# Fitting a nanobody to a helical face of CutA

How does a protein grip a surface that water already serves well? This site on the divalent-cation tolerance protein CutA from Aeoliella mucimassa is mostly helical and rich in charged side chains, with a few nonpolar ones between them. A binder that covers those charges must replace the hydrogen bonds they make with water.

The target sequence is: MQPYVQITTTTGDHAVAEKIAVELVDHRLVACAQISGPVRSVYRWQGKVEFAEEFVVHMKTTGEHIESVKRVITELHPYDVPEIIVVPIVDGSREYLLWLDEETRPGDE

The starting nanobody is: DVQLQESGGGSVQAGGSLTLSCTASGLIYSIQTMGWYRQAPGKERELIATIYSGGMLLYKDSVQGRFIITRDNTGDNTKSTVTLQMNRLKPEDTAVYYCNTLLRGETERTWGQGTRVTVSS

Folding the sequences together gives this model.
Amino acid sequence: MQPYVQITTTTGDHAVAEKIAVELVDHRLVACAQISGPVRSVYRWQGKVEFAEEFVVHMKTTGEHIESVKRVITELHPYDVPEIIVVPIVDGSREYLLWLDEETRPGDE
Amino acid sequence: DVQLQESGGGSVQAGGSLTLSCTASGLIYSIQTMGWYRQAPGKERELIATIYSGGMLLYKDSVQGRFIITRDNTGDNTKSTVTLQMNRLKPEDTAVYYCNTLLRGETERTWGQGTRVTVSS
């Protein structure tokens, strides 16, 4: 299991991006979330190339929280098939990763 | 808009149990979350438990296994009631507990008036 991951989702609504970020941080399912955008999304939908303005939420957490994070995003996301991508964090500054672990640690005490 | 009515709470000795209740009325089909935060004197308000419209439950780690949040929609379809069963209470659970909800169209939570819970050793 990867000890650290970045999870990314996109939405067309900045308020939804903030709601997702705040909910996940409040539950300590992610250590932090960055909201970037607007971005110009290009994709094929129903046979046509489409354009949209979207916002990207980048979340840092540990591997044990991946499934819970995906479920919360699904609960809050307006899209039928939301983009949720998980990538491993292969390395980082030691003190940052320790902070990340602390902020997402399940209460073993 | 949604209106919240809280009930329950009170004082109990350590090891005891209490049940909190929160009833939402109004735009209940727009509810994405219902749950509780708590605030002890001199501390920040902290998230305790959340139930999502899709049925997912999340708990703060320190209450996991002791607190149980459930949703009861039986009877009146114009209202949504959640309960927080708090078992094996500890003095550190002493706080004011705030019911809250988040609607699909809103970014800010709607808050209840707060319910005091006191756990004596």
């Amino acid at each position: 299991m990867q000890p650290y991951v970045q999870i990314t989702t996109t939405t067309g609504d900045h308020a939804v991006a903030e709601k997702i970020a705040v909910e996940l941080v409040d539950h300590r399912l992610v250590a932090c979330a960055q909201i970037s955008g607007p971005v110009r999304s290009v994709y094929r939908w129903q046979g046509k190339v489409e354009f949209a303005e979207e916002f990207v939420v980048h979340m840092k957490t540990t591997g044990e929280h991946i499934e819970s994070v995906k479920r919360v995003i699904t609960e809050l996301h307006p899209y039928d098939v939301p983009e949720i991508i998980v990538v491993p964090i292969v390395d980082g500054s030691r003190e940052y990763l320790l902070w990340l672990d602390e902020e997402t640690r399940p209460g073993d005490e | 808009d949604v209106q919240l009515q809280e009930s329950g709470g009170g004082s109990v000795q350590a090891g005891g149990s209490l049940t909190l209740s929160c009833t939402a009325s109004g735009l209940i089909y727009s509810i994405q979350t219902m749950g509780w935060y708590r605030q002890a004197p001199g501390k920040e308000r902290e998230l305790i438990a959340t139930i999502y419209s899709g049925g997912m439950l999340l708990y703060k780690d320190s209450v996991q296994g002791r607190f149980i949040i459930t949703r009861d929609n039986t009877g009146d379809n114009t209202k949504s009631t959640v309960t927080l069963q708090m078992n094996r209470l500890k003095p550190e659970d002493t706080a004011v507990y705030y019911c809250n909800t988040l609607l699909r169209g809103e970014t800010e939570r709607t808050w209840g008036q707060g319910t005091r819970v006191t756990v004596s050793s």

All structures and binding effects described here come from computation, not experiment. Residues are numbered sequentially along each chain, not by an antibody scheme.

At the start, the nanobody uses all three of its binding loops. CDR1 and CDR3 meet at target Lys19, CDR3 also reaches Ala15 and Glu23, and CDR2 covers a target patch that includes Glu23, His27, Val72 and Glu75. From the nanobody framework, Tyr37 hydrogen-bonds to target Asp26, Leu47 rests against target Asp26 and His27, and Asp61 meets target Pro106 and Gly107. Each candidate below applies a few swaps to the best design so far and is compared with it.

1. Q: In CDR2, Thr50 hydrogen-bonds to target His27 and Leu58 rests against it, while Thr107 in CDR3 touches target Ala15. What follows from Thr50 to His, Leu58 to Asn and Thr107 to Ser? A: Predicted affinity falls sharply, and the model finds no reliable placement, so the new contacts are unknown. A bulky ring at 50 and a polar amide at 58 may both disturb the fit around target His27, but their effects cannot be separated.

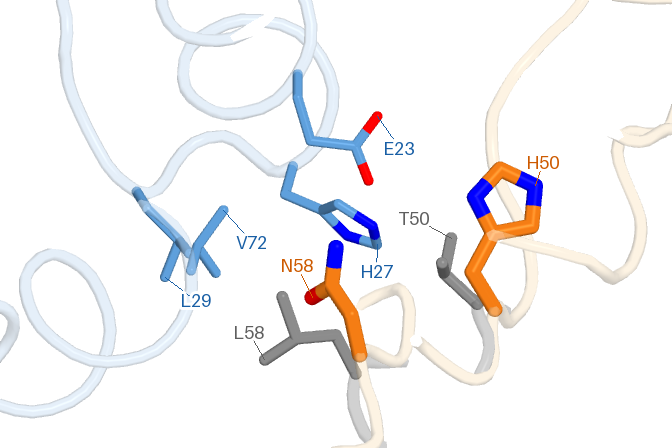
Leu58 to Asn and Thr50 to His are overlaid on the earlier pose, with old side chains gray, new ones orange, and target Glu23, His27, Leu29 and Val72 blue. These views use one predicted model apiece and draw its polar contacts as dashes; the text goes by what most predictions agree on, which may be fewer bonds.

2. Q: Binder Leu58 lies against target His27, and Leu102 in CDR3 against target Lys19. How do Leu58 to Met and Leu102 to Arg fare? A: The candidate ranks far worse and has no dependable bound structure. Methionine stays nonpolar, whereas arginine brings a positive charge near the target's lysine, so repulsion is one plausible cause.

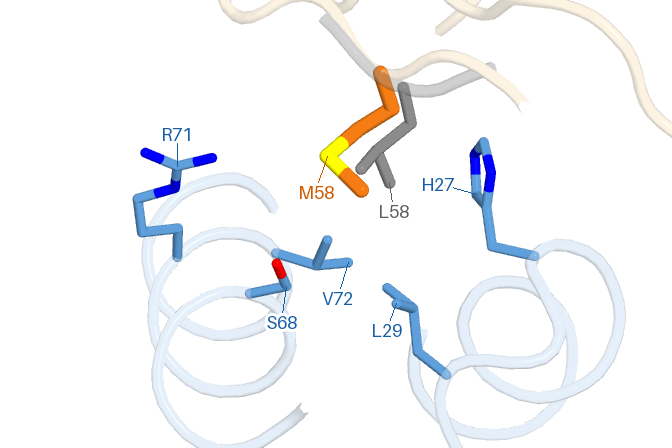
Leu58 to Met is shown with target His27, Leu29 and Val72.

3. Q: In CDR2, Ser53 only grazes target Glu75, while the Gly54 backbone hydrogen-bonds to it. What happens with Ser53 to Asn and Gly54 to Tyr? A: This is a much poorer predicted binder, with contacts too uncertain to read. Glycine allows backbone angles that other residues resist, so tyrosine may reshape or crowd the loop.

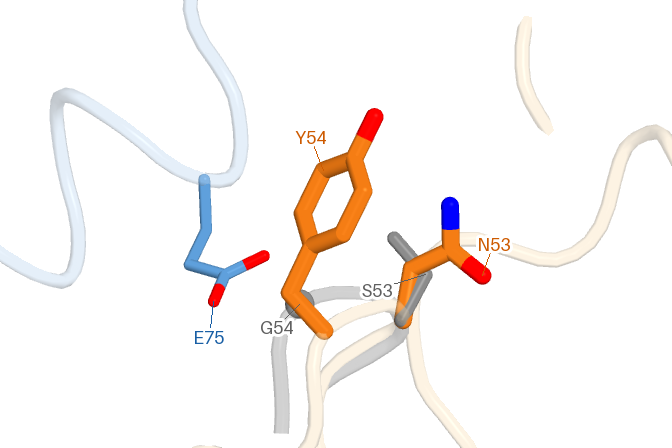
Gly54 to Tyr and Ser53 to Asn are overlaid on the earlier pose beside target Glu75.

4. Q: Tyr52 in CDR2 hydrogen-bonds to target Glu23 and lies against Glu23, Val72 and Glu75, while Arg104 in CDR3 brushes target Lys19. What do Tyr52 to His and Arg104 to Asp do? A: Predicted affinity falls steeply, and no clear binding geometry emerges. The smaller, more polar histidine may cover target Val72 less well, though the charge reversal at 104 could also matter.

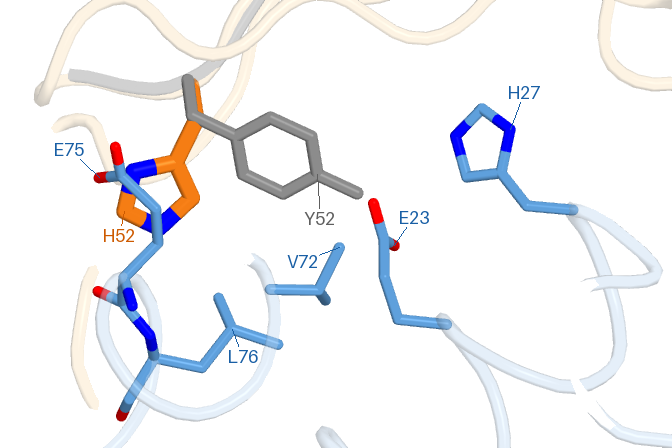
Tyr52 to His is set on the earlier pose among target Glu23, Val72, Glu75 and Leu76.

5. Q: Binder Tyr52 spans target Glu23, Val72 and Glu75, and Met56, also in CDR2, touches target Ser68, Arg71 and Val72. What comes of Tyr52 to Phe with Met56 to Thr? A: The candidate ranks better, and both swaps are carried forward. Phe52 gives up target Glu23, keeps Val72 and Glu75, and adds Leu76. Thr56 sits against target Glu75, hydrogen-bonding to it through both side chain and backbone. The binder's Gly55 backbone now bonds to that glutamate too, and Thr50 settles against target His27. The pair probably helps by matching a nonpolar ring to a nonpolar patch while surrounding a carboxylate with donors.

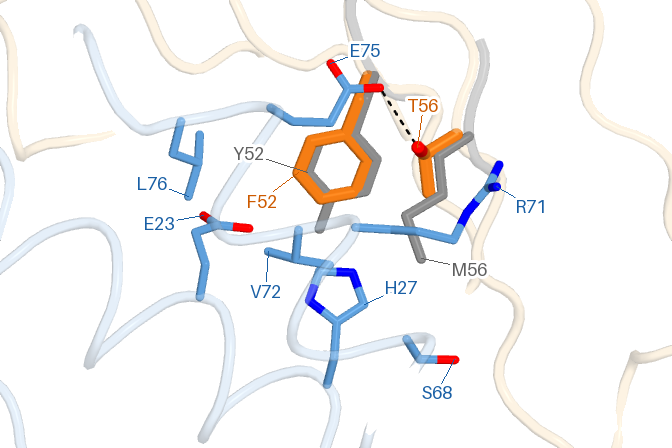
Tyr52 to Phe and Met56 to Thr appear with target Glu23, Arg71, Val72, Glu75 and Leu76.

6. Q: Binder Thr50 now both bonds to and leans on target His27, and Leu102 touches target Lys19 and Glu23. What is the effect of Thr50 to Ile and Leu102 to Asn? A: The result is a far poorer predicted binder that cannot be placed with confidence. Isoleucine lacks threonine's hydroxyl, and asparagine offers less nonpolar surface than leucine. Either loss could be responsible.

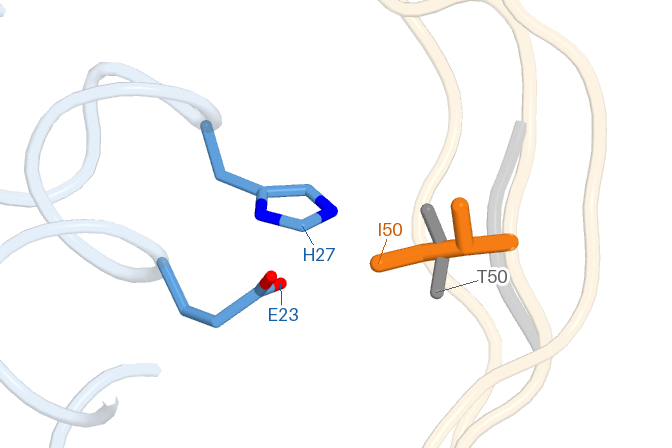
Thr50 to Ile is overlaid on the earlier pose near target Glu23 and His27.

7. Q: Gln32 in CDR1 hydrogen-bonds to target Lys19 and touches Leu76, binder Thr56 holds target Glu75, and the Glu106 backbone in CDR3 bonds to target Lys19. How do Gln32 to Glu, Thr56 to Lys and Glu106 to Ser perform? A: They rank far worse, leaving the interface unresolved. The new charges look complementary to the target's, but burying a charge is costly and may not repay the loss of well-placed neutral hydrogen bonds.

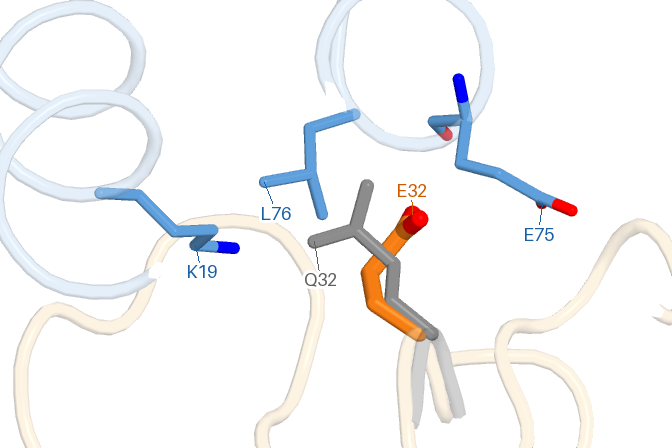
Gln32 to Glu is set on the earlier pose with target Lys19, Glu75 and Leu76.

8. Q: The binder's Gly54 backbone bonds to target Glu75, and Thr107 touches target Ala15. What follows from Gly54 to Ser and Thr107 to Arg? A: Predicted affinity falls a long way, with no trustworthy complex to inspect. Even a small side chain at 54 may strain the loop, or the long arginine may fit poorly beside the target helix.

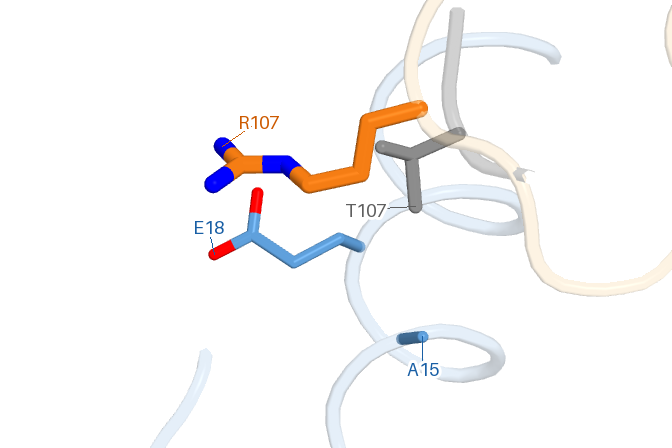
Thr107 to Arg is overlaid on the earlier pose near target Ala15 and Glu18.

9. Q: Binder Gln32 bridges target Lys19 and Leu76, and the Glu106 backbone bonds to the same lysine. What happens with Gln32 to Ser and Glu106 to Ser? A: The candidate ranks much worse, and its placement is uncertain. Serine is probably too short to span what glutamine does. A backbone bond can survive a change of side chain, which makes 106 the less likely cause.

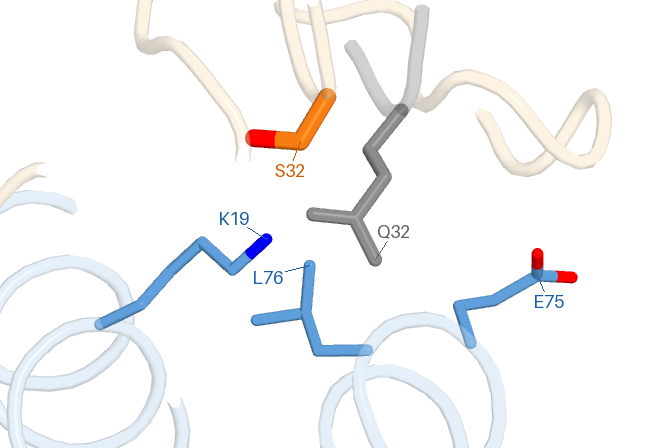
Gln32 to Ser appears with target Lys19, Glu75 and Leu76.

10. Q: Binder Gln32 meets target Lys19 and Leu76, Gly54 bonds to target Glu75, and Leu58 touches target His27. What do Gln32 to Lys, Gly54 to Val and Leu58 to Ile produce? A: They give a much poorer predicted binder with no settled orientation. Lysine facing lysine and a branched residue in place of glycine are both plausible liabilities.

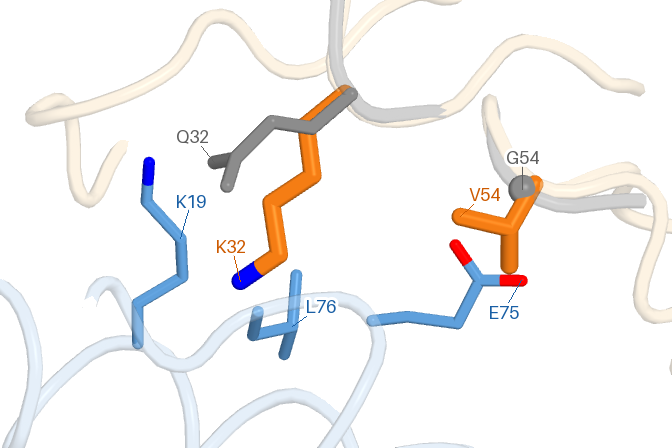
Gln32 to Lys and Gly54 to Val are set on the earlier pose beside target Lys19, Glu75 and Leu76.

11. Q: Binder Leu58 touches target His27, while in CDR3 Gly105 skims target Lys19 and Arg109 forms a salt bridge with target Glu23. How do Leu58 to Gln, Gly105 to Trp and Arg109 to Lys fare? A: Predicted affinity falls sharply, and new contacts cannot be assigned. Lysine keeps the charge but lacks arginine's reach and forked donor group. Added polarity at 58 or bulk at 105 could equally be at fault.

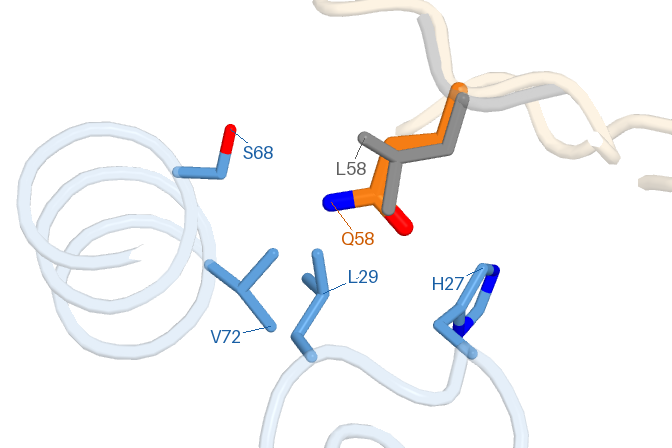
Leu58 to Gln is overlaid on the earlier pose with target His27, Leu29, Ser68 and Val72.

12. Q: Binder Gln32 and the Glu106 backbone bond to target Lys19, and Arg109 pairs with target Glu23. What comes of Gln32 to Ser, Glu106 to Ser and Arg109 to Lys? A: This combination ranks far worse and yields no credible complex. The two serines already do as much in candidate 9, so it says little about lysine at 109.

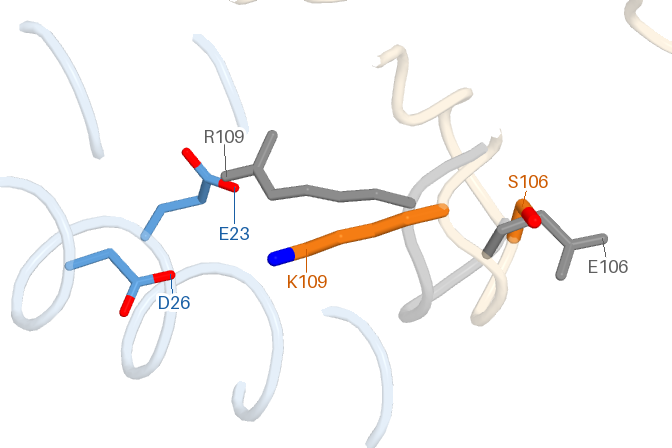
Arg109 to Lys and Glu106 to Ser are set on the earlier pose with target Glu23 and Asp26.

13. Q: Binder Phe52 covers target Val72, Glu75 and Leu76, and Thr107 touches target Ala15. What is the effect of Phe52 to Leu and Thr107 to Gln? A: A far poorer predicted binder results, with its position unresolved. Since leucine is also nonpolar, the patch may need the breadth of a six-membered ring, although the glutamine clouds that inference.

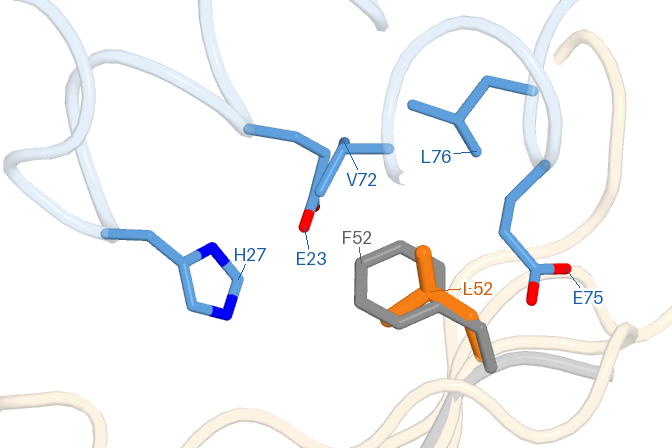
Phe52 to Leu is overlaid on the earlier pose among target Val72, Glu75 and Leu76.

14. Q: Binder Leu58 rests on target His27, and Leu102 on target Lys19 and Glu23. What happens with Leu58 to Val and Leu102 to Phe? A: The candidate ranks much worse, and its modelled contacts are unreliable. Valine may fall short of the histidine, or phenylalanine may sit awkwardly on the helix.

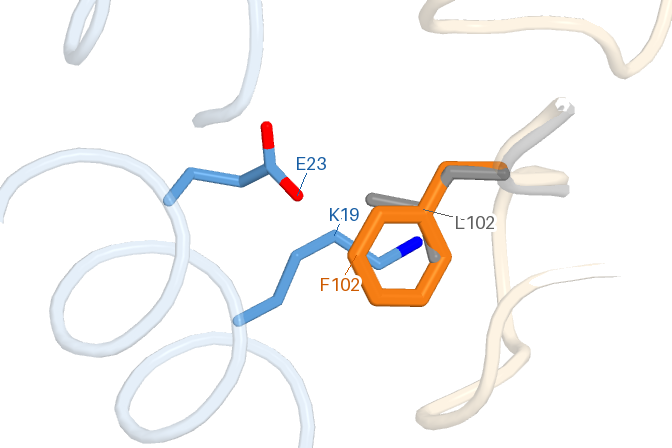
Leu102 to Phe is shown with target Lys19 and Glu23.

15. Q: Binder Leu102 touches target Lys19 and Glu23, and Gly105 only just reaches that lysine. How does Leu102 to Phe fare alongside Gly105 to Ala? A: Predicted affinity falls steeply, again without a convincing placement. Suspicion turns to the phenylalanine shared with candidate 14, although alanine could also restrict the shape of CDR3.

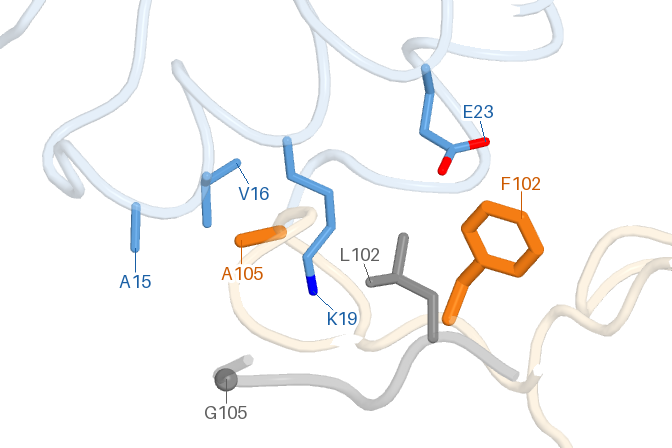
Leu102 to Phe and Gly105 to Ala are set on the earlier pose near target Ala15, Val16, Lys19 and Glu23.

16. Q: Binder Leu102 lies on target Lys19 and Glu23, and Thr107 on target Ala15. What follows from Leu102 to Trp and Thr107 to Ile? A: Predicted affinity is about unchanged, and neither swap is kept. Trp102 retains both target partners and adds Val22, Ile107 still touches target Ala15, and binder Thr50 loses its packing against target His27. Gain and loss may cancel. Because tryptophan fits here, size alone cannot explain the phenylalanine results.

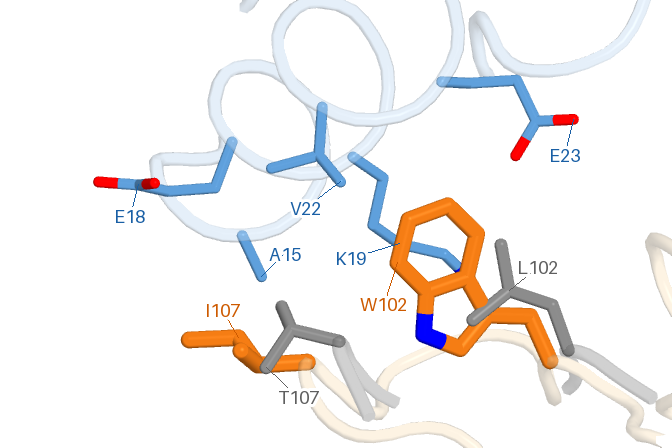
Leu102 to Trp and Thr107 to Ile appear with target Ala15, Lys19, Val22 and Glu23.

17. Q: Tyr29 and Thr33 in CDR1 make no lasting contact with the target, and the binder's Glu106 backbone bonds to target Lys19. What do Tyr29 to Asp, Thr33 to Ser and Glu106 to Ser do? A: Predicted affinity rises, and all three swaps join the best design so far. Asp29 and Ser33 still have no steady target partner. Ser106 keeps the backbone bond, and the binder's Arg104 backbone now also bonds to target Lys19. The loops may settle more favorably around the lysine, but the contacts do not reveal which swap is responsible. Serine's acceptance at 106 points to the other swaps in candidates 7, 9 and 12.

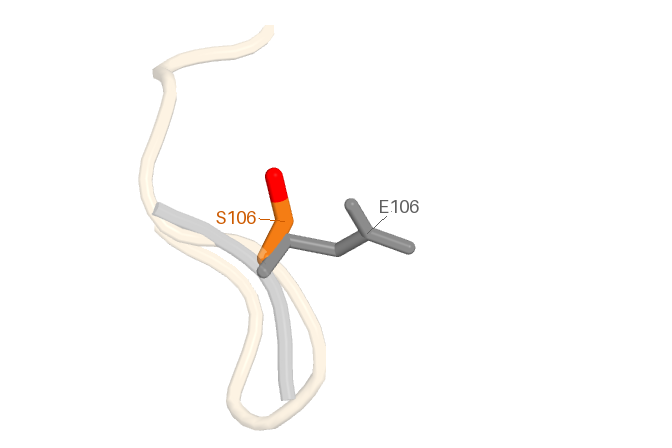
Glu106 to Ser is shown with no target residue near enough to draw.

18. Q: Binder Gln32 meets target Lys19 and Leu76, and Leu102 meets target Lys19 and Glu23. What comes of Gln32 to Asn and Leu102 to Tyr? A: The candidate ranks far worse, with no dependable geometry. Both swaps alter the surroundings of target Lys19, where a shorter amide and a rigid ring may spoil the fit.

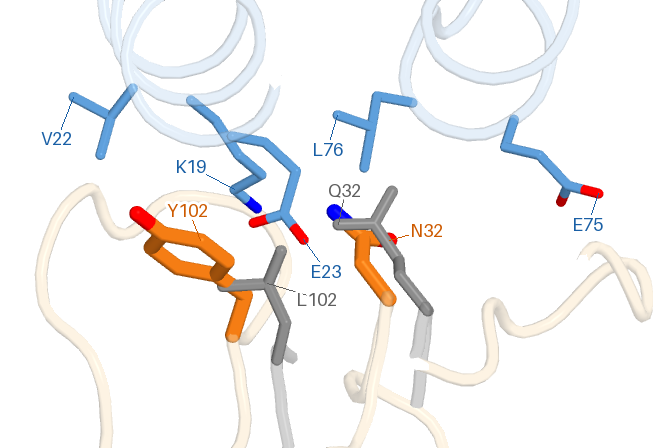
Leu102 to Tyr and Gln32 to Asn appear with target Lys19, Val22, Glu23 and Leu76.

19. Q: Binder Gln32 bonds to target Lys19 and touches Leu76, and Thr107 rests on target Ala15. How do Gln32 to Asn and Thr107 to Ile perform? A: This is a poorer predicted binder, and the swaps are dropped. Asn32 keeps glutamine's contacts, and Ile107 touches target Glu18 and Lys19 as well as Ala15, so the contacts do not explain the decline. The loss is milder than in candidate 18, suggesting that Tyr102 hurts there or Ile107 compensates here.

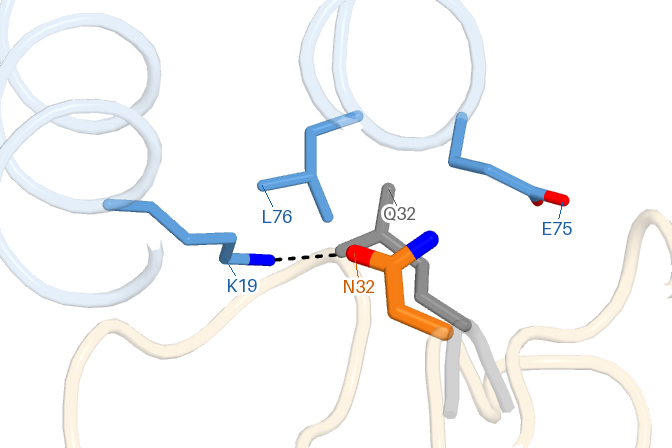
Gln32 to Asn is shown with target Lys19, Glu75 and Leu76.

The best design overall is candidate 17, which carries Tyr29 to Asp, Thr33 to Ser, Tyr52 to Phe, Met56 to Thr and Glu106 to Ser. It is a far better predicted binder than the starting nanobody, though its modelled interface is only moderately confident.

Its sequence is: DVQLQESGGGSVQAGGSLTLSCTASGLIDSIQSMGWYRQAPGKERELIATIFSGGTLLYKDSVQGRFIITRDNTGDNTKSTVTLQMNRLKPEDTAVYYCNTLLRGSTERTWGQGTRVTVSS

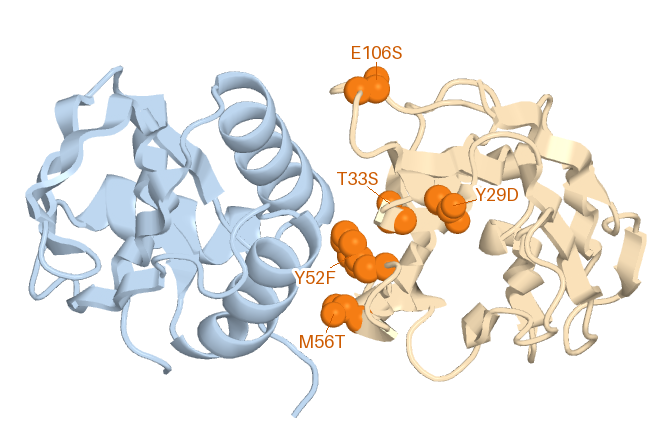
The whole final complex shows the target in pale blue and the binder in pale orange, with side chains that differ from the start as orange spheres.

The predictions favor a binder that surrounds target Lys19 and Glu75 with neutral hydrogen-bonding groups. The lysine is met by binder Gln32 and the backbone at 103, 104 and 106, and the glutamate by the backbone from 54 to 56 and the Thr56 hydroxyl. They also favor a phenyl ring at 52 over target Val72 and Leu76, with a small hydroxyl residue at 50 and leucine at 58 beside target His27. Binder Arg109 pairs with target Glu23, Leu102 and Thr107 rest on the same helix, and framework Tyr37 and Leu47 cover target Asp26.

Because swaps always come in groups here, the cautions are inferences. The predictions discourage shortening or charging binder Gln32, adding a side chain at Gly54, shrinking or removing the ring at 52, and replacing Thr50, Leu58 or Arg109. At 102 they favor keeping leucine, with tryptophan tolerated alongside Ile107. More contact or a seemingly complementary charge is not enough to raise predicted affinity at this site.